Researcher: The target is a bacterial transcriptional regulator of the HxlR family, with this sequence: MIKENLKKFELIEDCPVRSVLDRVGDKWSILVITILGECGTLRFNELNAVIGTISQKMLTVTLKTLEADGLISRKIYPQVPPRVEYSLTPLGESLLPAMSLLVDWALKNMPAIQASRKEYSQRKVLV

The starting design is a 65-residue minibinder: MSEREREKARFRERMGPYMLRAARKRIAEAVANGLSEEEARAEIYERMRRSLPMMAVLWDLMMDQ

Predicted complex (target, then binder):
Amino acid sequence: MIKENLKKFELIEDCPVRSVLDRVGDKWSILVITILGECGTLRFNELNAVIGTISQKMLTVTLKTLEADGLISRKIYPQVPPRVEYSLTPLGESLLPAMSLLVDWALKNMPAIQASRKEYSQRKVLV
Amino acid sequence: MSEREREKARFRERMGPYMLRAARKRIAEAVANGLSEEEARAEIYERMRRSLPMMAVLWDLMMDQ
Repeated sequence: MIKENLKKFELIEDCPVRSVLDRVGDKWSILVITILGECGTLRFNELNAVIGTISQKMLTVTLKTLEADGLISRKIYPQVPPRVEYSLTPLGESLLPAMSLLVDWALKNMPAIQASRKEYSQRKVLV
Repeated sequence: MSEREREKARFRERMGPYMLRAARKRIAEAVANGLSEEEARAEIYERMRRSLPMMAVLWDLMMDQ
């Protein structure tokens, strides 16, 4: 009983669901995950070049976060110089369908959302 | 064509070669696992054809703030 109650309080701070939702809400994480899903294994400079607008610092932070969450794997081939590659893990692959459904919903409903925003802005101006 | 539409087109151009590289790899793996080359090509290229426009729109939306 006491152990179960402590778990509830810990879930508020370290909830795995919250961590996943934070990734879905982060544009760089969404782009990295979806690009790796479509392009397969890529090197750091390939990811950076494809996105085109991300700083190397931000890409590094994004990749470290995704690796720590187990969504991507970092593979080092022992050569000179070392080759480093990134790919989705099976866990990261399993996230793609859920993300695709959300993106599909947003794209399908974008006209309705835009119309609602326009109506709201026009009503606000008239008040 | 607006500069925003040019940037989206450049993203598609940057992504295309890597998607093709991945597609060739996936075709080879599917054939090794028992699909005919024709079936593997049809399935994988169709997936890519549907995905790239969505990726370009997603990229554009995410870059807009």

Modeller: Every structure and binding outcome here is a prediction from a modelled interface, not a measurement.

Researcher: Claim: mutating the binder's methionine 15 to leucine, tyrosine 18 to leucine and methionine 62 to isoleucine makes a better binder than the start. Agree or disagree?

Modeller: Agree, it is predicted to bind better, and it becomes the current lead. On the binder's first helix, Leu15 keeps target Ile35 and Val50 but releases Glu38 and Cys39, while Leu18 keeps target Cys39, Leu42 and Val50 but releases Glu46. On the second helix, Ile62 still meets target Lys27 and Leu31, though its backbone hydrogen bond to Lys27 goes. Compact leucines may suit the nonpolar patch around Val50, but this variant cannot separate the mutations.

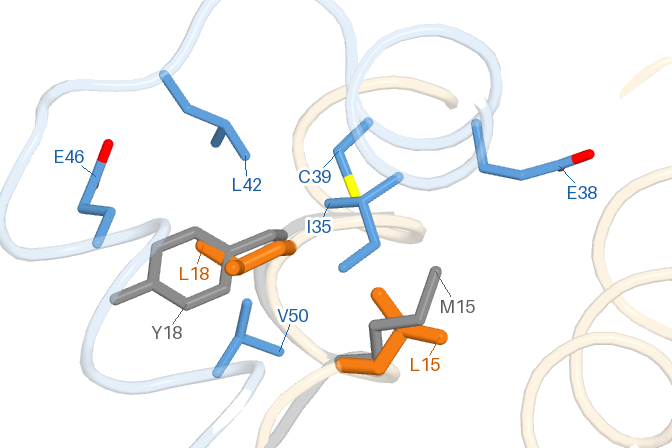
Tyrosine 18 to leucine and methionine 15 to leucine, old side chains gray and new orange, with target Ile35, Cys39, Leu42 and Val50 in blue. Here and below, any dashes link polar atoms that lie close in one sampled model; only those that persist from model to model count as bonds in the text.

Researcher: True or false: relative to the current lead, methionine 19 to lysine would favor binding.

Modeller: False; it is predicted to disfavor binding. Met19, on the first helix, rests against target Glu38, and lysine keeps that contact while adding a salt bridge. The charge pair may not repay the cost of pulling both groups partly out of water.

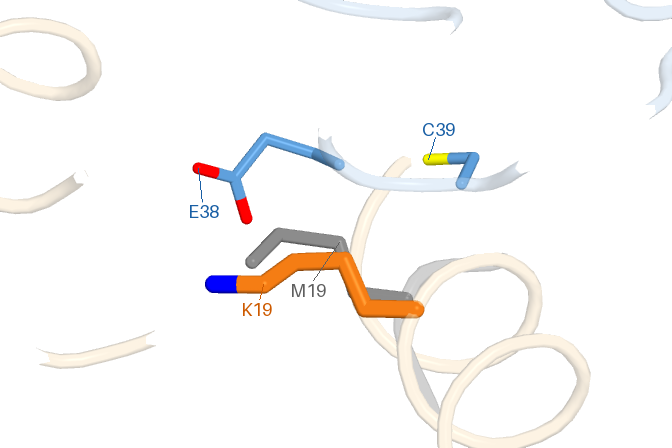
Methionine 19 to lysine, with target Glu38 and Cys39.

Researcher: Would the binder bind better or worse after methionine 48 to histidine?

Modeller: Worse, by prediction. Neither side chain at this second-helix position consistently touches the target, and contacts are even gained elsewhere, so the contacts don't explain the loss.

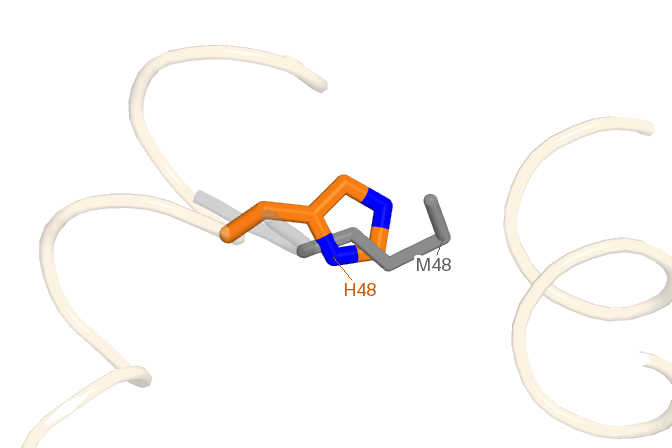
Methionine 48 to histidine, with no target residue near enough to draw.

Researcher: Describe the change in predicted affinity from serine 51 to proline.

Modeller: Predicted affinity falls sharply. Binder Ser51 only grazes target Glu38, and proline makes no lasting contact. Proline lacks the backbone hydrogen a helix relies on, so it may distort the second helix. Consistent with that, binder Trp59, further along, loses its hydrogen bond to the backbone of target Ile51.

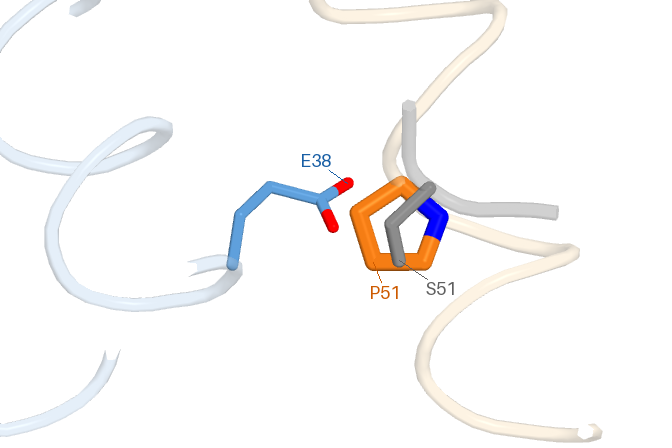
Serine 51 to proline near target Glu38, with the old binder laid onto the new pose.

Researcher: Claim: the variant with phenylalanine 11 to glutamine, leucine 18 to tyrosine and methionine 55 to phenylalanine beats the current lead. Agree or disagree?

Modeller: Disagree; it is predicted to bind far worse. Phe11, on the first helix, lies against target Ile35, Val50 and Ile51, whereas glutamine only brushes Ile51 and Thr53, and binder Trp59 loses its hydrogen bond. Tyr18 regains target Glu46, and Phe55, on the second helix, keeps target Thr34, Ile35 and Glu38. Lost nonpolar packing at position 11 is a plausible cause, though it is not isolated here.

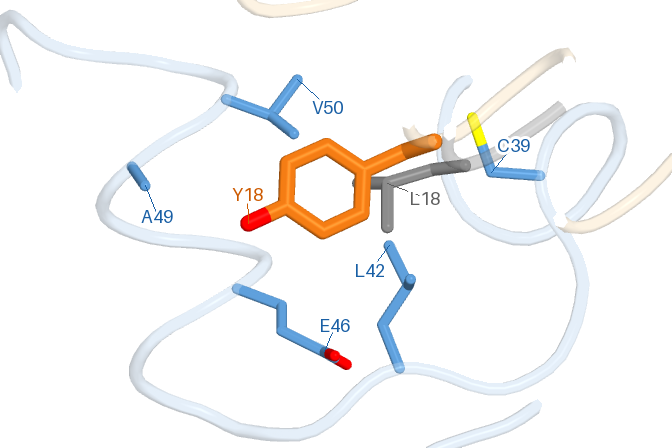
Leucine 18 to tyrosine, with target Cys39, Leu42, Glu46 and Val50.

Researcher: True or false: phenylalanine 11 to tyrosine, alone, would favor binding.

Modeller: False; it strongly disfavors predicted binding. Tyrosine adds just a hydroxyl, yet it holds only target Val50, leaving Ile35 and Ile51. Binder Leu15 also slips off Val50, and the Trp59 hydrogen bond disappears. This hydrophobic site seems to accommodate a polar tip poorly.

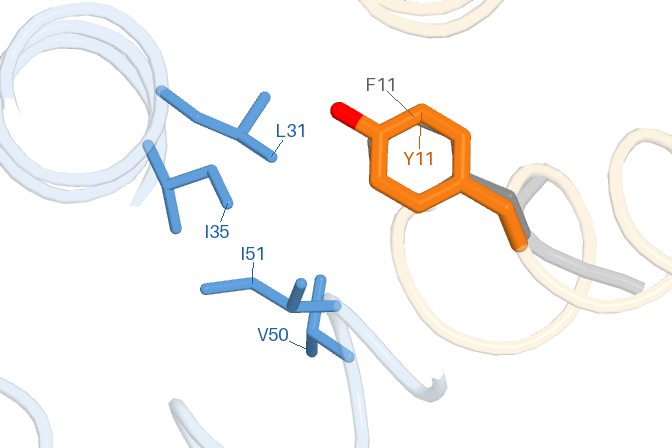
Phenylalanine 11 to tyrosine, with target Leu31, Ile35, Val50 and Ile51.

Researcher: Would binding be better or worse after leucine 58 to phenylalanine?

Modeller: Worse, the prediction suggests. From the second helix, both side chains reach target Ile30, Thr34 and Val103, so the ring finds no new partner. It may fit that surface less comfortably than the smaller, branched leucine, although the contacts alone don't show why.

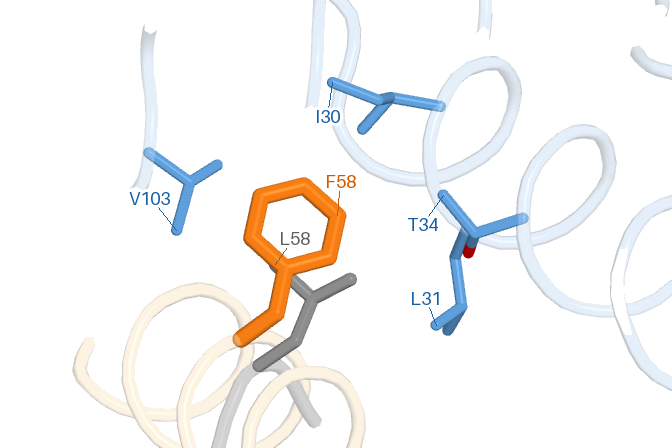
Leucine 58 to phenylalanine, with target Ile30, Leu31, Thr34 and Val103.

Researcher: Describe the change in predicted affinity from phenylalanine 11 to tyrosine, arginine 26 to lysine and leucine 58 to methionine.

Modeller: Predicted affinity falls steeply. Tyr11 again retains only target Val50, and binder Trp59 loses its hydrogen bond. Arg26, on the first helix, hydrogen bonds to the backbone of target Gly37 and Glu38, which lysine scarcely reaches. Met58 gives up target Thr34. Since Tyr11 alone causes a large drop, the cost of the other mutations is unclear.

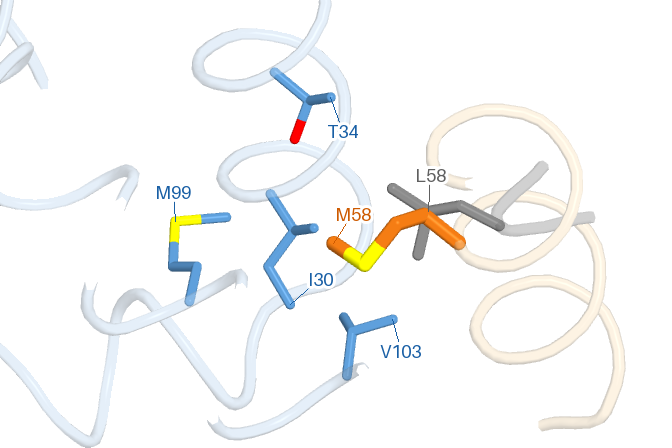
Leucine 58 to methionine, with target Ile30, Thr34, Met99 and Val103.

Researcher: Claim: leucine 15 to phenylalanine, arginine 26 to tryptophan and isoleucine 62 to methionine together improve on the current lead. Agree or disagree?

Modeller: Disagree; modelled binding is much weaker. Phe15 spreads onto target Glu38 and Cys39 in addition to Ile35 and Val50. Trp26 leans on target Glu38 without arginine's hydrogen bonds to the backbone, and Met62 trades target Leu31 for Ile30. Crowding at position 15 or the missing hydrogen bonds could each contribute.

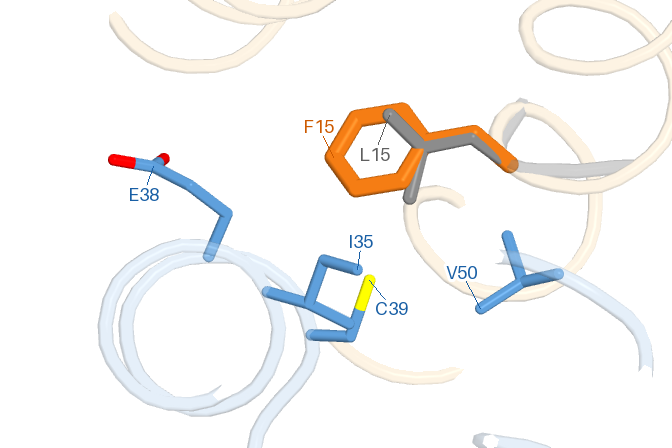
Leucine 15 to phenylalanine, with target Ile35, Glu38, Cys39 and Val50.

Researcher: True or false: isoleucine 62 to methionine, by itself, would favor binding.

Modeller: False; predicted binding is essentially unaffected, and the current lead keeps Ile62. Either side chain sits against target Lys27 and Leu31. Because this reverses one mutation of the first variant, that gain probably comes from Leu15, Leu18 or both.

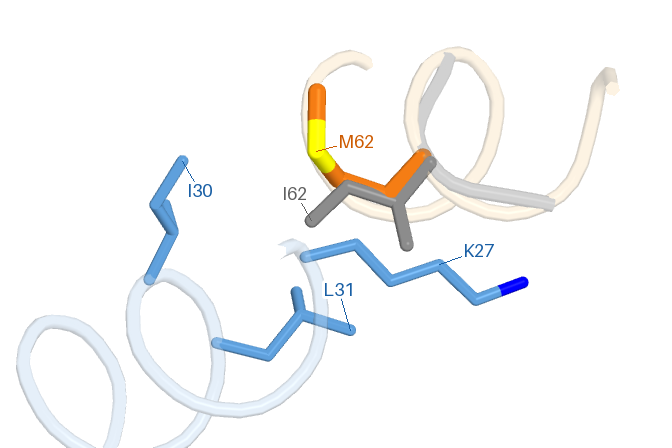
Isoleucine 62 to methionine, with target Lys27, Ile30 and Leu31.

Researcher: Would the binder bind better or worse after phenylalanine 11 to arginine?

Modeller: Far worse, as modelled. Arginine merely skims target Val50, Ile51 and Thr53 and abandons Ile35. Binder Leu18 loses target Val50, and the Trp59 hydrogen bond breaks. As with glutamine and tyrosine, a polar group appears ill suited to this site, and a charge is especially costly to bury.

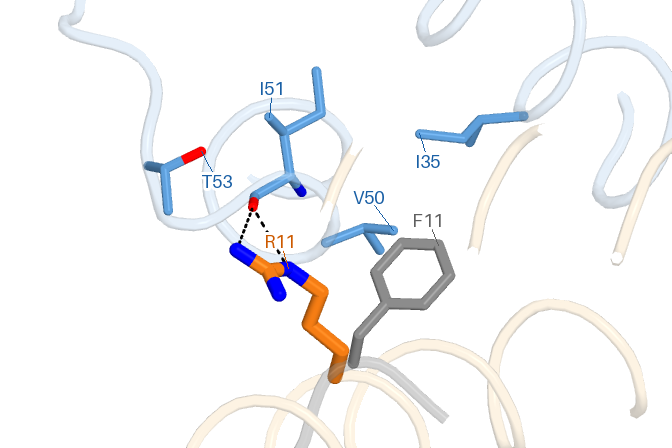
Phenylalanine 11 to arginine, with target Ile35, Val50, Ile51 and Thr53.

Researcher: Describe the change in predicted affinity from proline 17 to arginine.

Modeller: Predicted affinity rises, and this variant becomes the current lead. Neither residue holds a contact with the target. Elsewhere, binder Phe11 loses target Ile51 and binder Arg14 loses a hydrogen bond to the Val50 backbone, so contacts don't account for the gain. Removing a proline may steady the first helix, in which case arginine itself might matter little.

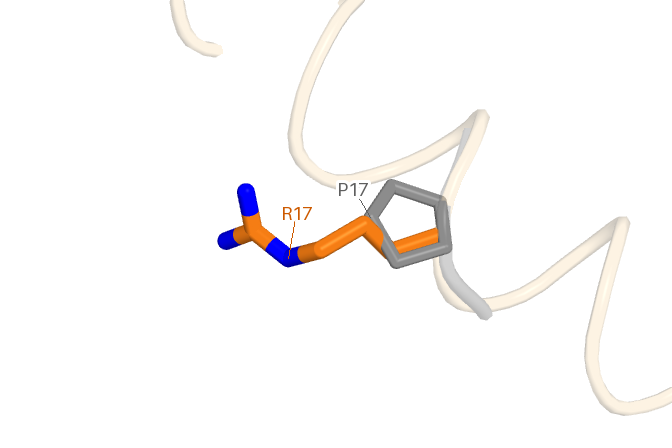
Proline 17 to arginine, with no target residue close enough to show.

Researcher: Claim: the variant with alanine 9 to glutamate, methionine 19 to lysine and leucine 61 to isoleucine binds better than the current lead. Agree or disagree?

Modeller: Disagree; it is expected to bind far worse. Position 9, on the first helix, has no stable target contact before or after. Lys19 forms its salt bridge with target Glu38, while Ile61, on the second helix, loses leucine's contact with target Leu107. The binder's Trp59 hydrogen bond also goes. Lys19 is unfavorable in the earlier lead, but may not explain so large a drop.

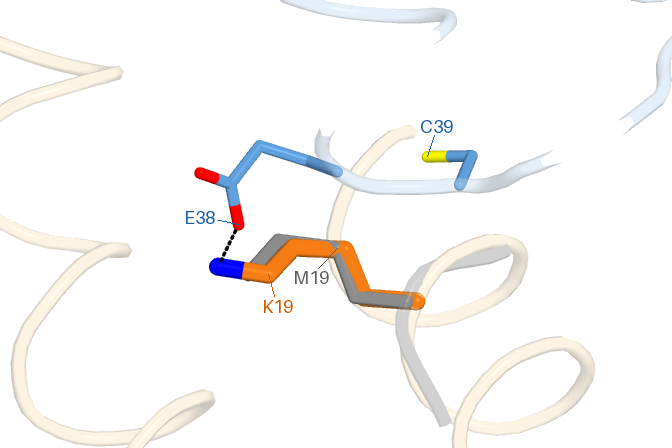
Methionine 19 to lysine, beside target Glu38 and Cys39.

Researcher: True or false: methionine 19 to lysine, valine 57 to leucine and leucine 61 to isoleucine would together favor binding.

Modeller: False; they are predicted to disfavor it. Lys19 again pairs with target Glu38, and the binder shifts position. On the second helix, positions 57 and 61 both leave target Leu107, with Leu57 moving to Ile30 and Val103, and Ile61 to Lys27, Ile30 and Leu31. Binder Met55 loses target Thr34 and Ile35, and the Trp59 hydrogen bond is gone. The new contacts apparently fail to compensate.

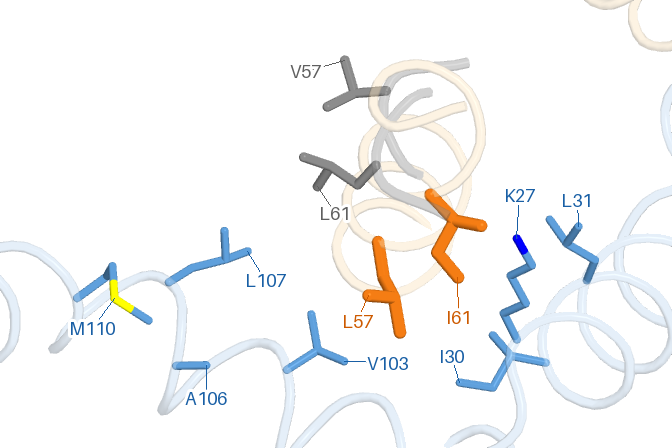
Leucine 61 to isoleucine and valine 57 to leucine, with target Lys27, Ile30, Leu31, Val103 and Leu107.

Researcher: Would binding be better or worse after only leucine 61 to isoleucine?

Modeller: Neither, it is predicted to be similar, so Leu61 stays. Both isomers touch target Leu107, and the other contacts are unchanged. This mutation alone therefore does not explain the losses in the two preceding variants.

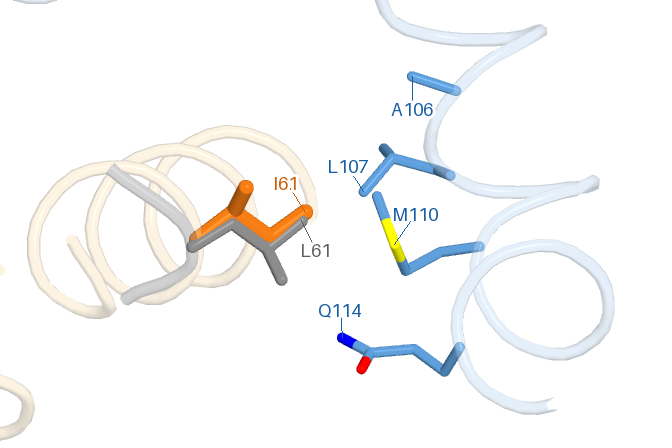
Leucine 61 to isoleucine, with target Ala106, Leu107, Met110 and Gln114.

Researcher: Describe the change in predicted affinity from methionine 19 to lysine alone, now that the current lead carries Arg17.

Modeller: Predicted affinity falls. Lysine again adds a salt bridge to methionine's contact with target Glu38, and binder Ser51 gains a hydrogen bond to the same residue. Every variant carrying Lys19 fares worse despite that bridge, which suggests an uncharged side chain is more useful here.

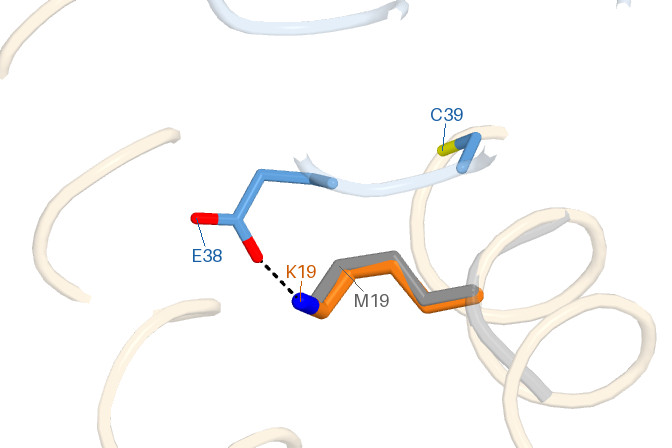
Methionine 19 to lysine, shown with target Glu38 and Cys39.

Researcher: Claim: methionine 48 to histidine makes a better binder than the current lead. Agree or disagree?

Modeller: Disagree; it is predicted to bind worse here too. Neither residue settles against the target. Binder Arg47, Ser51 and Met54 gain contacts with target Gly37, Glu38 and Val103 respectively, which leaves the loss unexplained. Methionine may support the binder's own fold better than the more polar histidine.

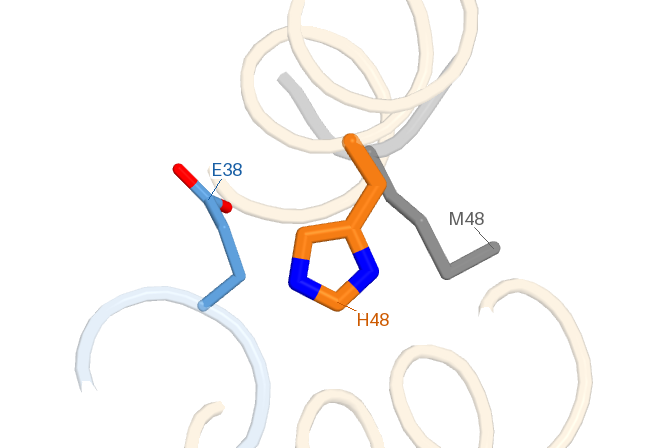
Methionine 48 to histidine, with target Glu38.

Researcher: Which design is best overall?

Modeller: The one carrying Leu15, Arg17, Leu18 and Ile62. It is predicted to bind far better than the start, with a confidently modelled interface. Its sequence is: MSEREREKARFRERLGRLMLRAARKRIAEAVANGLSEEEARAEIYERMRRSLPMMAVLWDLIMDQ

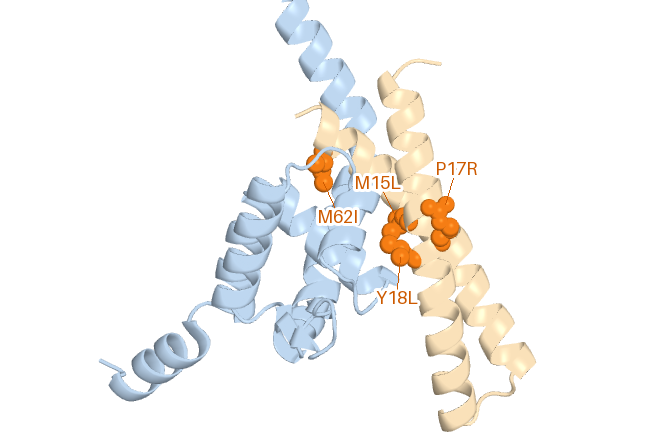
The whole final complex, target pale blue and binder pale orange, with side chains that differ from the start as orange spheres.

Researcher: What does this target want from a binder?

Modeller: The predictions favor two helices presenting well-fitted nonpolar side chains. On the first, Phe11, Leu15 and Leu18 gather around target Val50, with the leucines also covering Ile35, Cys39 and Leu42. On the second, Met55 meets target Thr34 and Ile35, and Leu58 meets Val103. Position 61 accepts leucine or isoleucine against target Leu107, and position 62 accepts isoleucine or methionine against target Lys27 and Leu31.

The favored design also hydrogen bonds to the target's backbone, from Arg14 to Ala49, from Arg26 to Gly37 and Glu38, and from Trp59 to Ile51. Every variant losing that last bond has lower predicted affinity, though Trp59 itself is never mutated. Away from the contacts, the predictions prefer methionine to histidine at binder position 48, and no proline at 17 or 51. They disfavor polar groups at 11, phenylalanine at 58, and lysine at 19, even with its salt bridge.